The target is a DUF374 domain-containing protein from Desulfurella.

Target sequence: MIPFVFYVFLRFYRLFLRIKIAQEYPIKSINTPIIYAFWHESILFLPFVYLGNNLNILISTHKDGKLASDVIRYFKMGTIGGSVNRNPKKAFLEMIRLIKTQGCDIGITPDGPKGPRRKAKLGVLELAYLSGYPIVPIAFEPSNAWRLNSWDKFVVPKPLSTLTFIYKEPIYVKSKEEITEKVIELENKLNNA

Starting nanobody: EVQVVESGGGLVQPGGSLRLSCAASGFSLGADDMVMGWYRQAPGNQHERVAIIIPGDITSYPDSVKGRFTISRDNAKNTGYLQMNSLKSEDTAVYYCAAWRIFNLGKSYWGQGTQVTVSS

This is the structural model for those sequences.
């Protein structure tokens, strides 16, 4: 009941926002599953901008993870780790299974669940390396927003504001040795630099 | 103490087959977070990944060897394998086995390599 009410609230709130989607790279030209990466601060309205049809989002959960998972399911998306809290290896292996054997896209917040804000953890790059599939960073530019007093400075867009989501060029990881360089590239793209 | 050792390399004619072995000691290839892969390096080139096997027996191959190479493991023998069929001269390289745990990017166990030469 509460997840459905929150879902309806998001749908209603969306009507007062201008959401723009920009693509710096034609995502349709990628004929493989995609690992979408985005900062934890940007997730409130992210489900409205997914361009595919088969996404599973990593939700690393404290006690509120079931709420987030249930809300995501109303957007007809899957979740990973909602019932397997505090076991990142198990969540990681499930992401590999989904992307390699079922052909679904994966969504992940590289700075979550506990930050630091805008510092990417290396797991997303290891996922790209092991799967062989690209990371597509989604940058986020709110025109006017409240920011919560939280580790991620979570963005709540003000009514009648513009949210711009920018699909960046894909990042491929072909060797373990390039992970340090690629994590910097990922952070730059997510920060729209 | 913790190591992987490759064997099974040699000289083979084009179109032939070889099976490489990767014997692990000091750790379990069957661990639920253990990744194993095969790599090759020809003179003047960088390492190329030719096969990887992930927990749940999920495998991946580059296009250059797909359909010709098969990675597997036998957890009872703690040994990984690379079956190489329809070998070509461009497959000539030193082949390496590597293993690591997920999330442990700096701690990989590499073997010394075994030479595979495909020549008529």
């Amino acid at each position: 009941m509460i997840p459905f009410v929150f879902y309806v609230f998001l749908r209603f709130y969306r009507l007062f926002l201008r959401i723009k989607i920009a693509q710096e790279y034609p995502i349709k030209s990628i004929n493989t599953p995609i690992i979408y990466a985005f900062w934890h601060e940007s997730i409130l309205f992210l489900p409205f901008v997914y361009l595919g049809n088969n996404l599973n989002i990593l939700i690393s959960t404290h006690k509120d993870g079931k709420l987030a998972s249930d809300v995501i399911r109303y957007f007809k998306m899957g979740t990973i780790g909602g019932s397997v809290n505090r076991n990142p290896k198990k969540a990681f292996l499930e992401m590999i299974r989904l992307i390699k054997t079922q052909g679904c896209d994966i969504g992940i917040t590289p700075d979550g669940p506990k930050g630091p804000r805008r510092k990417a953890k290396l797991g997303v790059l290891e996922l790209a390396y092991l799967s062989g599939y690209p990371i597509v960073p989604i940058a986020f530019e709110p025109s006017n927003a409240w920011r919560l007093n939280s580790w991620d400075k979570f963005v709540v867009p003000k009514p009648l504001s513009t949210l711009t989501f920018i699909y960046k060029e894909p990042i491929y990881v072909k060797s373990k040795e390039e992970i340090t360089e690629k994590v910097i590239e990922l952070e730059n793209k997510l920060n729209n630099a | 103490e913790v190591q992987v050792v490759e064997s099974g390399g040699g000289l083979v004619q084009p179109g032939g087959s070889l099976r490489l072995s990767c014997a692990a000691s000091g750790f379990s290839l069957g661990a639920d977070d253990m990744v194993m892969g095969w790599y090759r390096q020809a003179p003047g080139n960088q390492h190329e990944r030719v096969a990887i096997i992930i927990p749940g027996d999920i495998t991946s191959y580059p296009d250059s060897v797909k359909g010709r190479f098969t990675i597997s493991r036998d957890n009872a023998k703690n040994t990984g394998y690379l079956q190489m069929n329809s070998l070509k001269s461009e497959d000539t390289a030193v082949y390496y086995c590597a293993a690591w745990r997920i999330f442990n990017l700096g701690k990989s166990y590499w073997g010394q390599g075994t030479q595979v030469t495909v020549s008529s």

All structures and outcomes here come from computational assessment of the interface, not from experiments.

The first mutant is L105D, in CDR3, where the leucine lies against the target's Leu122, Glu126, Lys176 and Ile179. Predicted affinity is far lower, so the starting design remains the running best. The mutant cannot be placed reliably on the target, but a carboxylate probably fits poorly between hydrophobic side chains and the acidic Glu126.

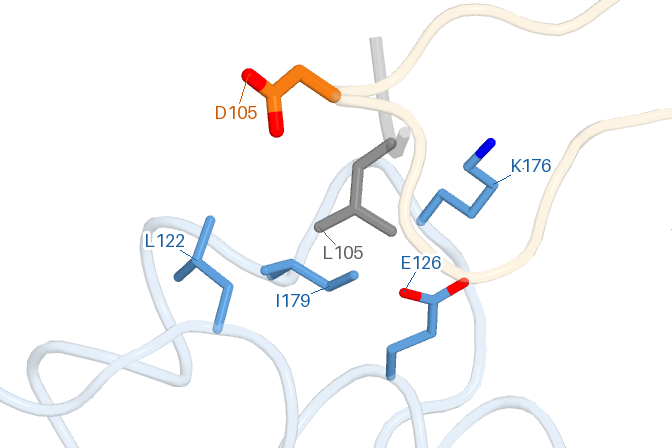
L105D overlaid on the earlier pose, with the old side chain gray, the new one orange, and target Leu122, Glu126, Lys176 and Ile179 blue. Only one of the repeated predictions is pictured each time, with dashes for its possible hydrogen bonds; the text follows the consensus of the predictions, so the two can differ.

F103L changes a CDR3 residue that touches target Pro88, Lys89 and Phe92 and hydrogen-bonds to Glu126 through its backbone. This mutant ranks higher and becomes the running best. Leucine keeps all the same partners, so the contacts alone don't explain the gain.

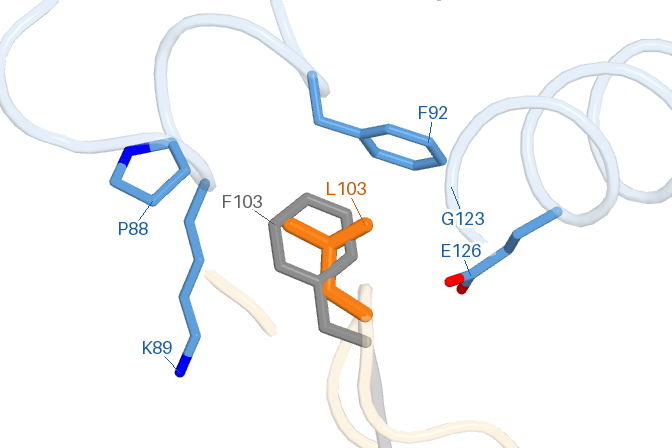
F103L beside target Pro88, Lys89, Phe92, Gly123 and Glu126.

Next is L105F, replacing a leucine that now rests on target Glu126, Lys176 and Ile179. Predicted affinity is higher, and the change is kept. The ring lies against Leu122 and Glu126, and its broader nonpolar face may cover this patch better.

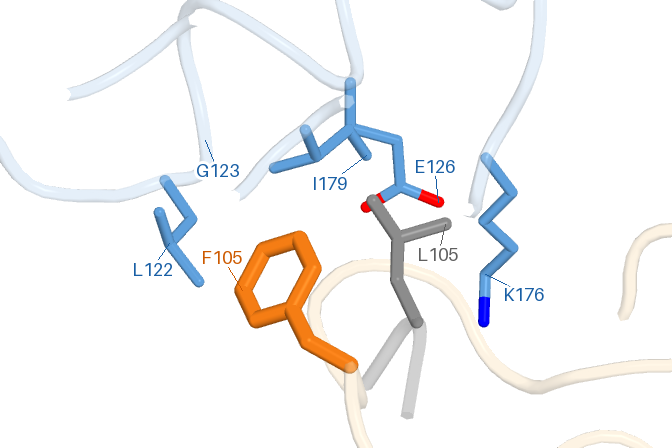
L105F with target Leu122, Gly123, Glu126, Lys176 and Ile179.

I54K+S60Q+F105N alters that ring and two CDR2 residues: Ile54, which touches target Ile96, and Ser60, which grazes target Lys100. It ranks lower than the running best. The nanobody adopts another pose, with Lys54 paired with target Glu24, Asn105 against target Leu51, and Gln60 lacking a lasting partner. Losing two hydrophobic side chains plausibly makes the original site less attractive.

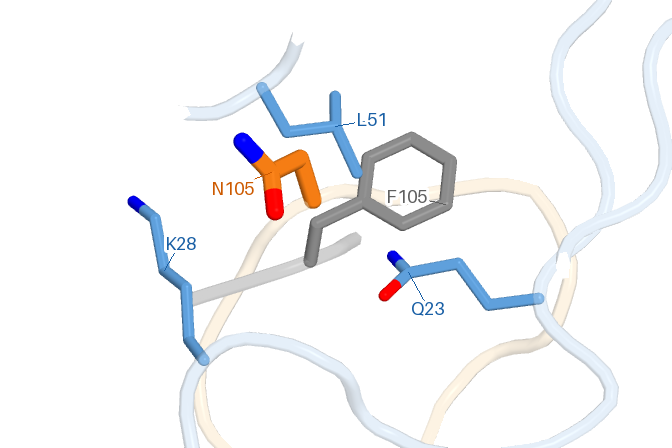
F105N near target Gln23, Lys28 and Leu51, with the old binder overlaid on the new pose.

In I58F+S108D, the CDR2 isoleucine starts out against target Arg97, Lys100 and Thr101, while the CDR3 serine hydrogen-bonds to target Lys176. The pair ranks higher and is carried forward. Phe58 covers Ile96, Lys100 and Thr101, Asp108 forms a salt bridge with Lys176, and the binder's Pro55 also reaches Ile96. Either the added nonpolar contact or the charge pairing could be responsible.

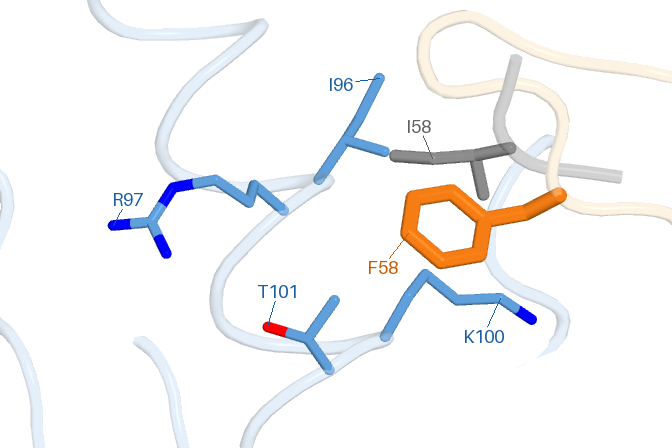
I58F alongside target Ile96, Arg97, Lys100 and Thr101.

F58E swaps the ring on target Ile96, Lys100 and Thr101 for an acid. Predicted affinity is lower. Glu58 only brushes Thr101 and forms no salt bridge despite the basic residues nearby, while binder Pro55 loses Ile96. This spot seems to favor nonpolar bulk over a complementary charge.

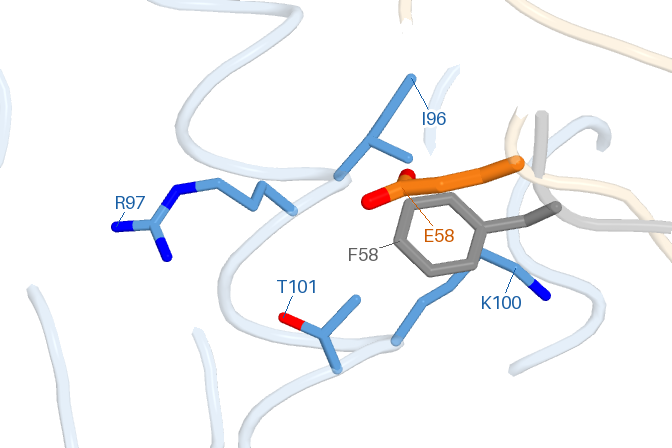
F58E with target Ile96, Arg97, Lys100 and Thr101.

F58S+I102L+D108W replaces the same ring, the aspartate paired with target Lys176, and a CDR3 isoleucine touching target Lys89, Phe92 and Leu93. The combination ranks far lower. Ser58 makes no stable contact, Leu102 keeps only Phe92 and Leu93, and Trp108 lies on target Tyr129 and Lys176 without a salt bridge. Any of these losses may contribute.

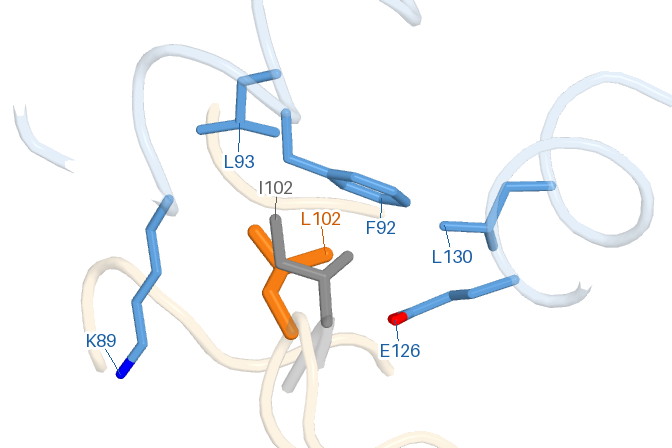
I102L among target Lys89, Phe92, Leu93, Glu126 and Leu130.

D33Y+F58M+D108E again changes Phe58 and Asp108, together with a CDR1 aspartate that touches target Lys89. Predicted affinity comes out lower. Tyr33 adds target Leu93, and Met58 adds target Arg97, although binder Pro55 loses Ile96. Glu108 retains the salt bridge but comes close to target Glu177. That repulsion is one possible cost, though the changes cannot be separated.

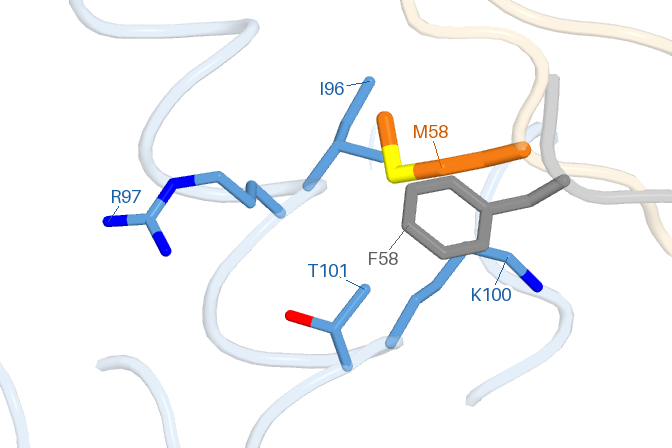
F58M next to target Ile96, Arg97, Lys100 and Thr101.

With L103G+F105L, the side chains being replaced are the leucine on target Pro88 and Phe92 and the ring on target Leu122 and Glu126. This mutant ranks much lower. Gly103 keeps only its backbone hydrogen bond, Leu105 touches Glu126 and Ile179, and the binder's Ile102 loses target Lys89 and Leu93. Glycine probably leaves a gap and loosens the loop, while Leu105 undoes an earlier gain.

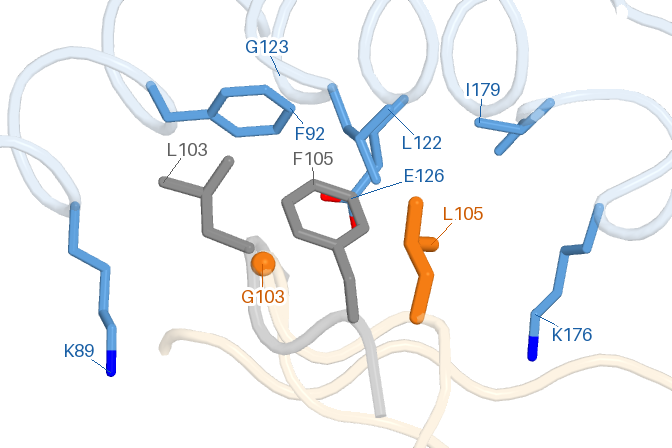
L103G+F105L with target Lys89, Phe92, Leu122, Glu126, Lys176 and Ile179.

S60D changes a CDR2 serine that now has no consistent partner on the target. Predicted affinity is essentially unchanged, and the running best stays. The aspartate finds no partner either, which likely explains the indifference.

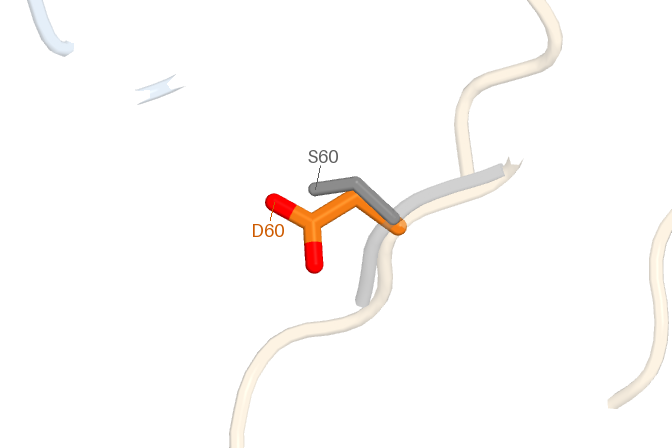
S60D, with no target residue near enough to draw.

P55M replaces the CDR2 proline resting on target Leu93 and Ile96. It ranks lower. Methionine touches both residues too, so the contacts give no clear reason; perhaps proline's restricted backbone helps shape the loop.

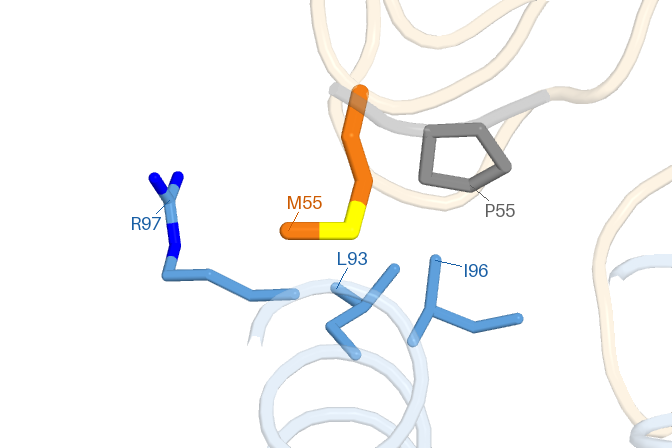
P55M beside target Leu93, Ile96 and Arg97.

In CDR1, A31G trims an alanine that has no lasting contact with the target. The mutant ranks about level with the running best and is not kept. Glycine also stays clear of the target, so the methyl group appears to matter little.

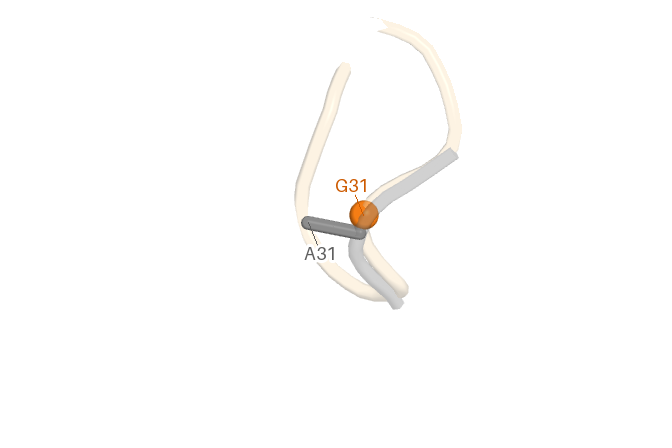
A31G, with no target residue within drawing range.

S60D+R101E+G106K combines the change at Ser60 with two in CDR3. Arg101 only grazes target Glu126, and neither Ser60 nor Gly106 has a regular partner. Predicted affinity is higher, and all three changes enter the running best. Glu101 forms a salt bridge with target Lys89, Lys106 brushes target Leu122 and Thr180, and Asp60 remains unpaired. The binder's Phe105 also gains contact with Ile179 and a backbone hydrogen bond to Lys176. Since S60D alone is neutral, the CDR3 changes are the likelier source, though neither is tested alone.

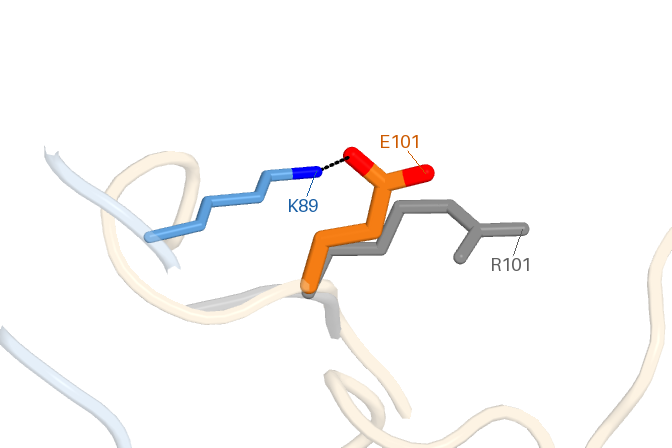
R101E and target Lys89.

I54L+E101D changes the isoleucine on target Ile96 and Leu130 and shortens the acid paired with target Lys89. Predicted affinity is far lower. Asp101 keeps the salt bridge, but Leu54 and binder Pro55 both lose Ile96. In CDR3, Trp100 loses its hydrogen bond to target Glu126, and Leu103 leaves target Pro88. New polar links from CDR2 to target Lys100 apparently fail to compensate, suggesting that even conservative swaps can disturb the fit across the interface.

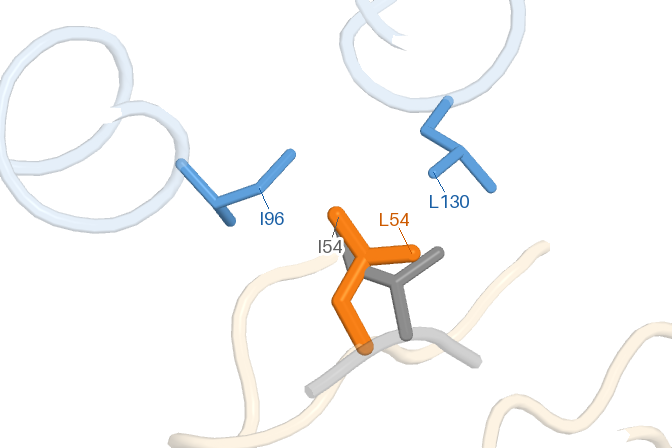
I54L with target Ile96 and Leu130.

L103V+F105D changes the leucine on target Pro88 and Phe92 and the ring now spanning target Leu122, Glu126, Lys176 and Ile179. The result ranks far lower. Val103 keeps its predecessor's partners and adds Lys89, but Asp105 has no stable contact, and binder Trp100 loses its hydrogen bond to Glu126. Given the earlier L105D result, the aspartate is the likelier cause, although valine may contribute.

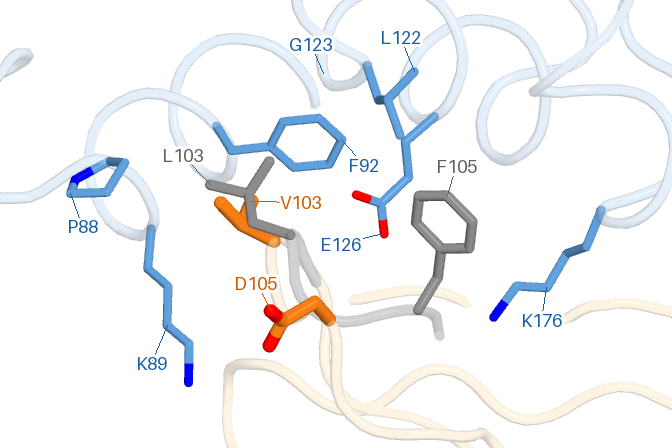
L103V+F105D with target Pro88, Lys89, Phe92, Leu122, Glu126 and Lys176.

V35L enlarges a CDR1 valine that sits against target Leu130. Here predicted affinity is lower. Leucine still touches Leu130, while binder Pro55 loses target Ile96, so the extra bulk may nudge the neighboring loop.

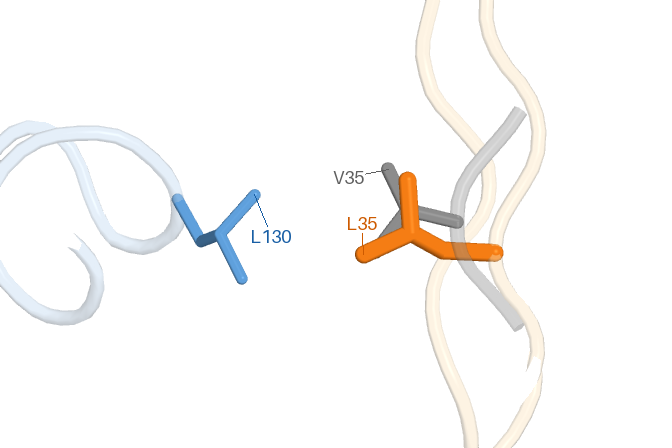
V35L beside target Leu130.

L103F restores the original ring in place of the leucine touching target Pro88 and Phe92. It ranks lower, in agreement with the earlier swap in the opposite direction. Phenylalanine keeps those contacts and the backbone hydrogen bond, and even adds target Lys89. The contacts don't explain the preference, though leucine may simply fit more comfortably.

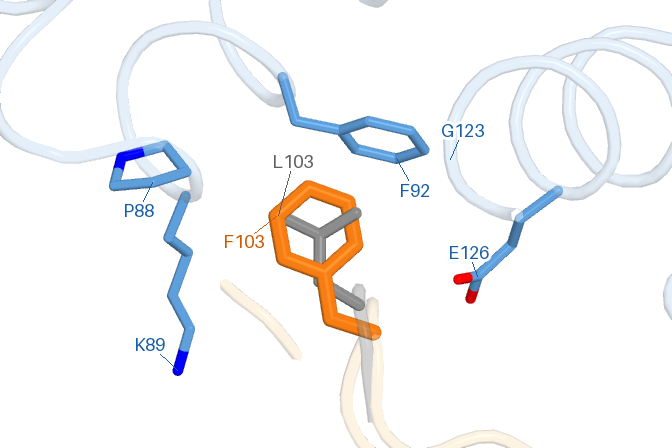
L103F near target Pro88, Lys89, Phe92, Gly123 and Glu126.

The best design overall is I58F+S60D+R101E+F103L+L105F+G106K+S108D. It ranks far higher than the starting nanobody, and its interface is predicted with confidence.

Final sequence: EVQVVESGGGLVQPGGSLRLSCAASGFSLGADDMVMGWYRQAPGNQHERVAIIIPGDFTDYPDSVKGRFTISRDNAKNTGYLQMNSLKSEDTAVYYCAAWEILNFKKDYWGQGTQVTVSS

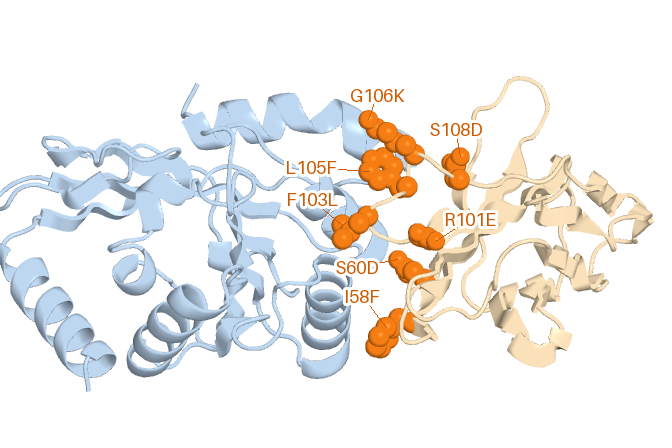
The final complex, with the target pale blue, the binder pale orange and side chains that differ from the start as orange spheres.

Against this target, the predictions favor hydrophobic side chains of well-matched size laid across its helices. In CDR3, that means leucine over phenylalanine at 103, against target Pro88 and Phe92, but phenylalanine over leucine at 105, against target Leu122 and Ile179. Binder Ile102 fills in beside them on target Phe92 and Leu93. Binder Val35, Ile54, Pro55 and Phe58 cover the surface around target Leu130, Ile96 and Lys100.

The favored design also pairs acids with target lysines: Asp33 and Glu101 with Lys89, and Asp108 with Lys176, although these positions are only varied in combinations. Binder Trp100 hydrogen-bonds to target Glu126, and framework Tyr39 and Arg49 hold target Tyr129. These three are never changed, so their importance is inferred from the modelled structure alone.

The predictions disfavor acids at binder positions 58 and 105, leucine at 35 and methionine at 55. Combinations that strip the side chain from 103 or replace Ile54 also rank lower. Extra contacts are a poor guide on their own, as several mutants gain some and still fall behind.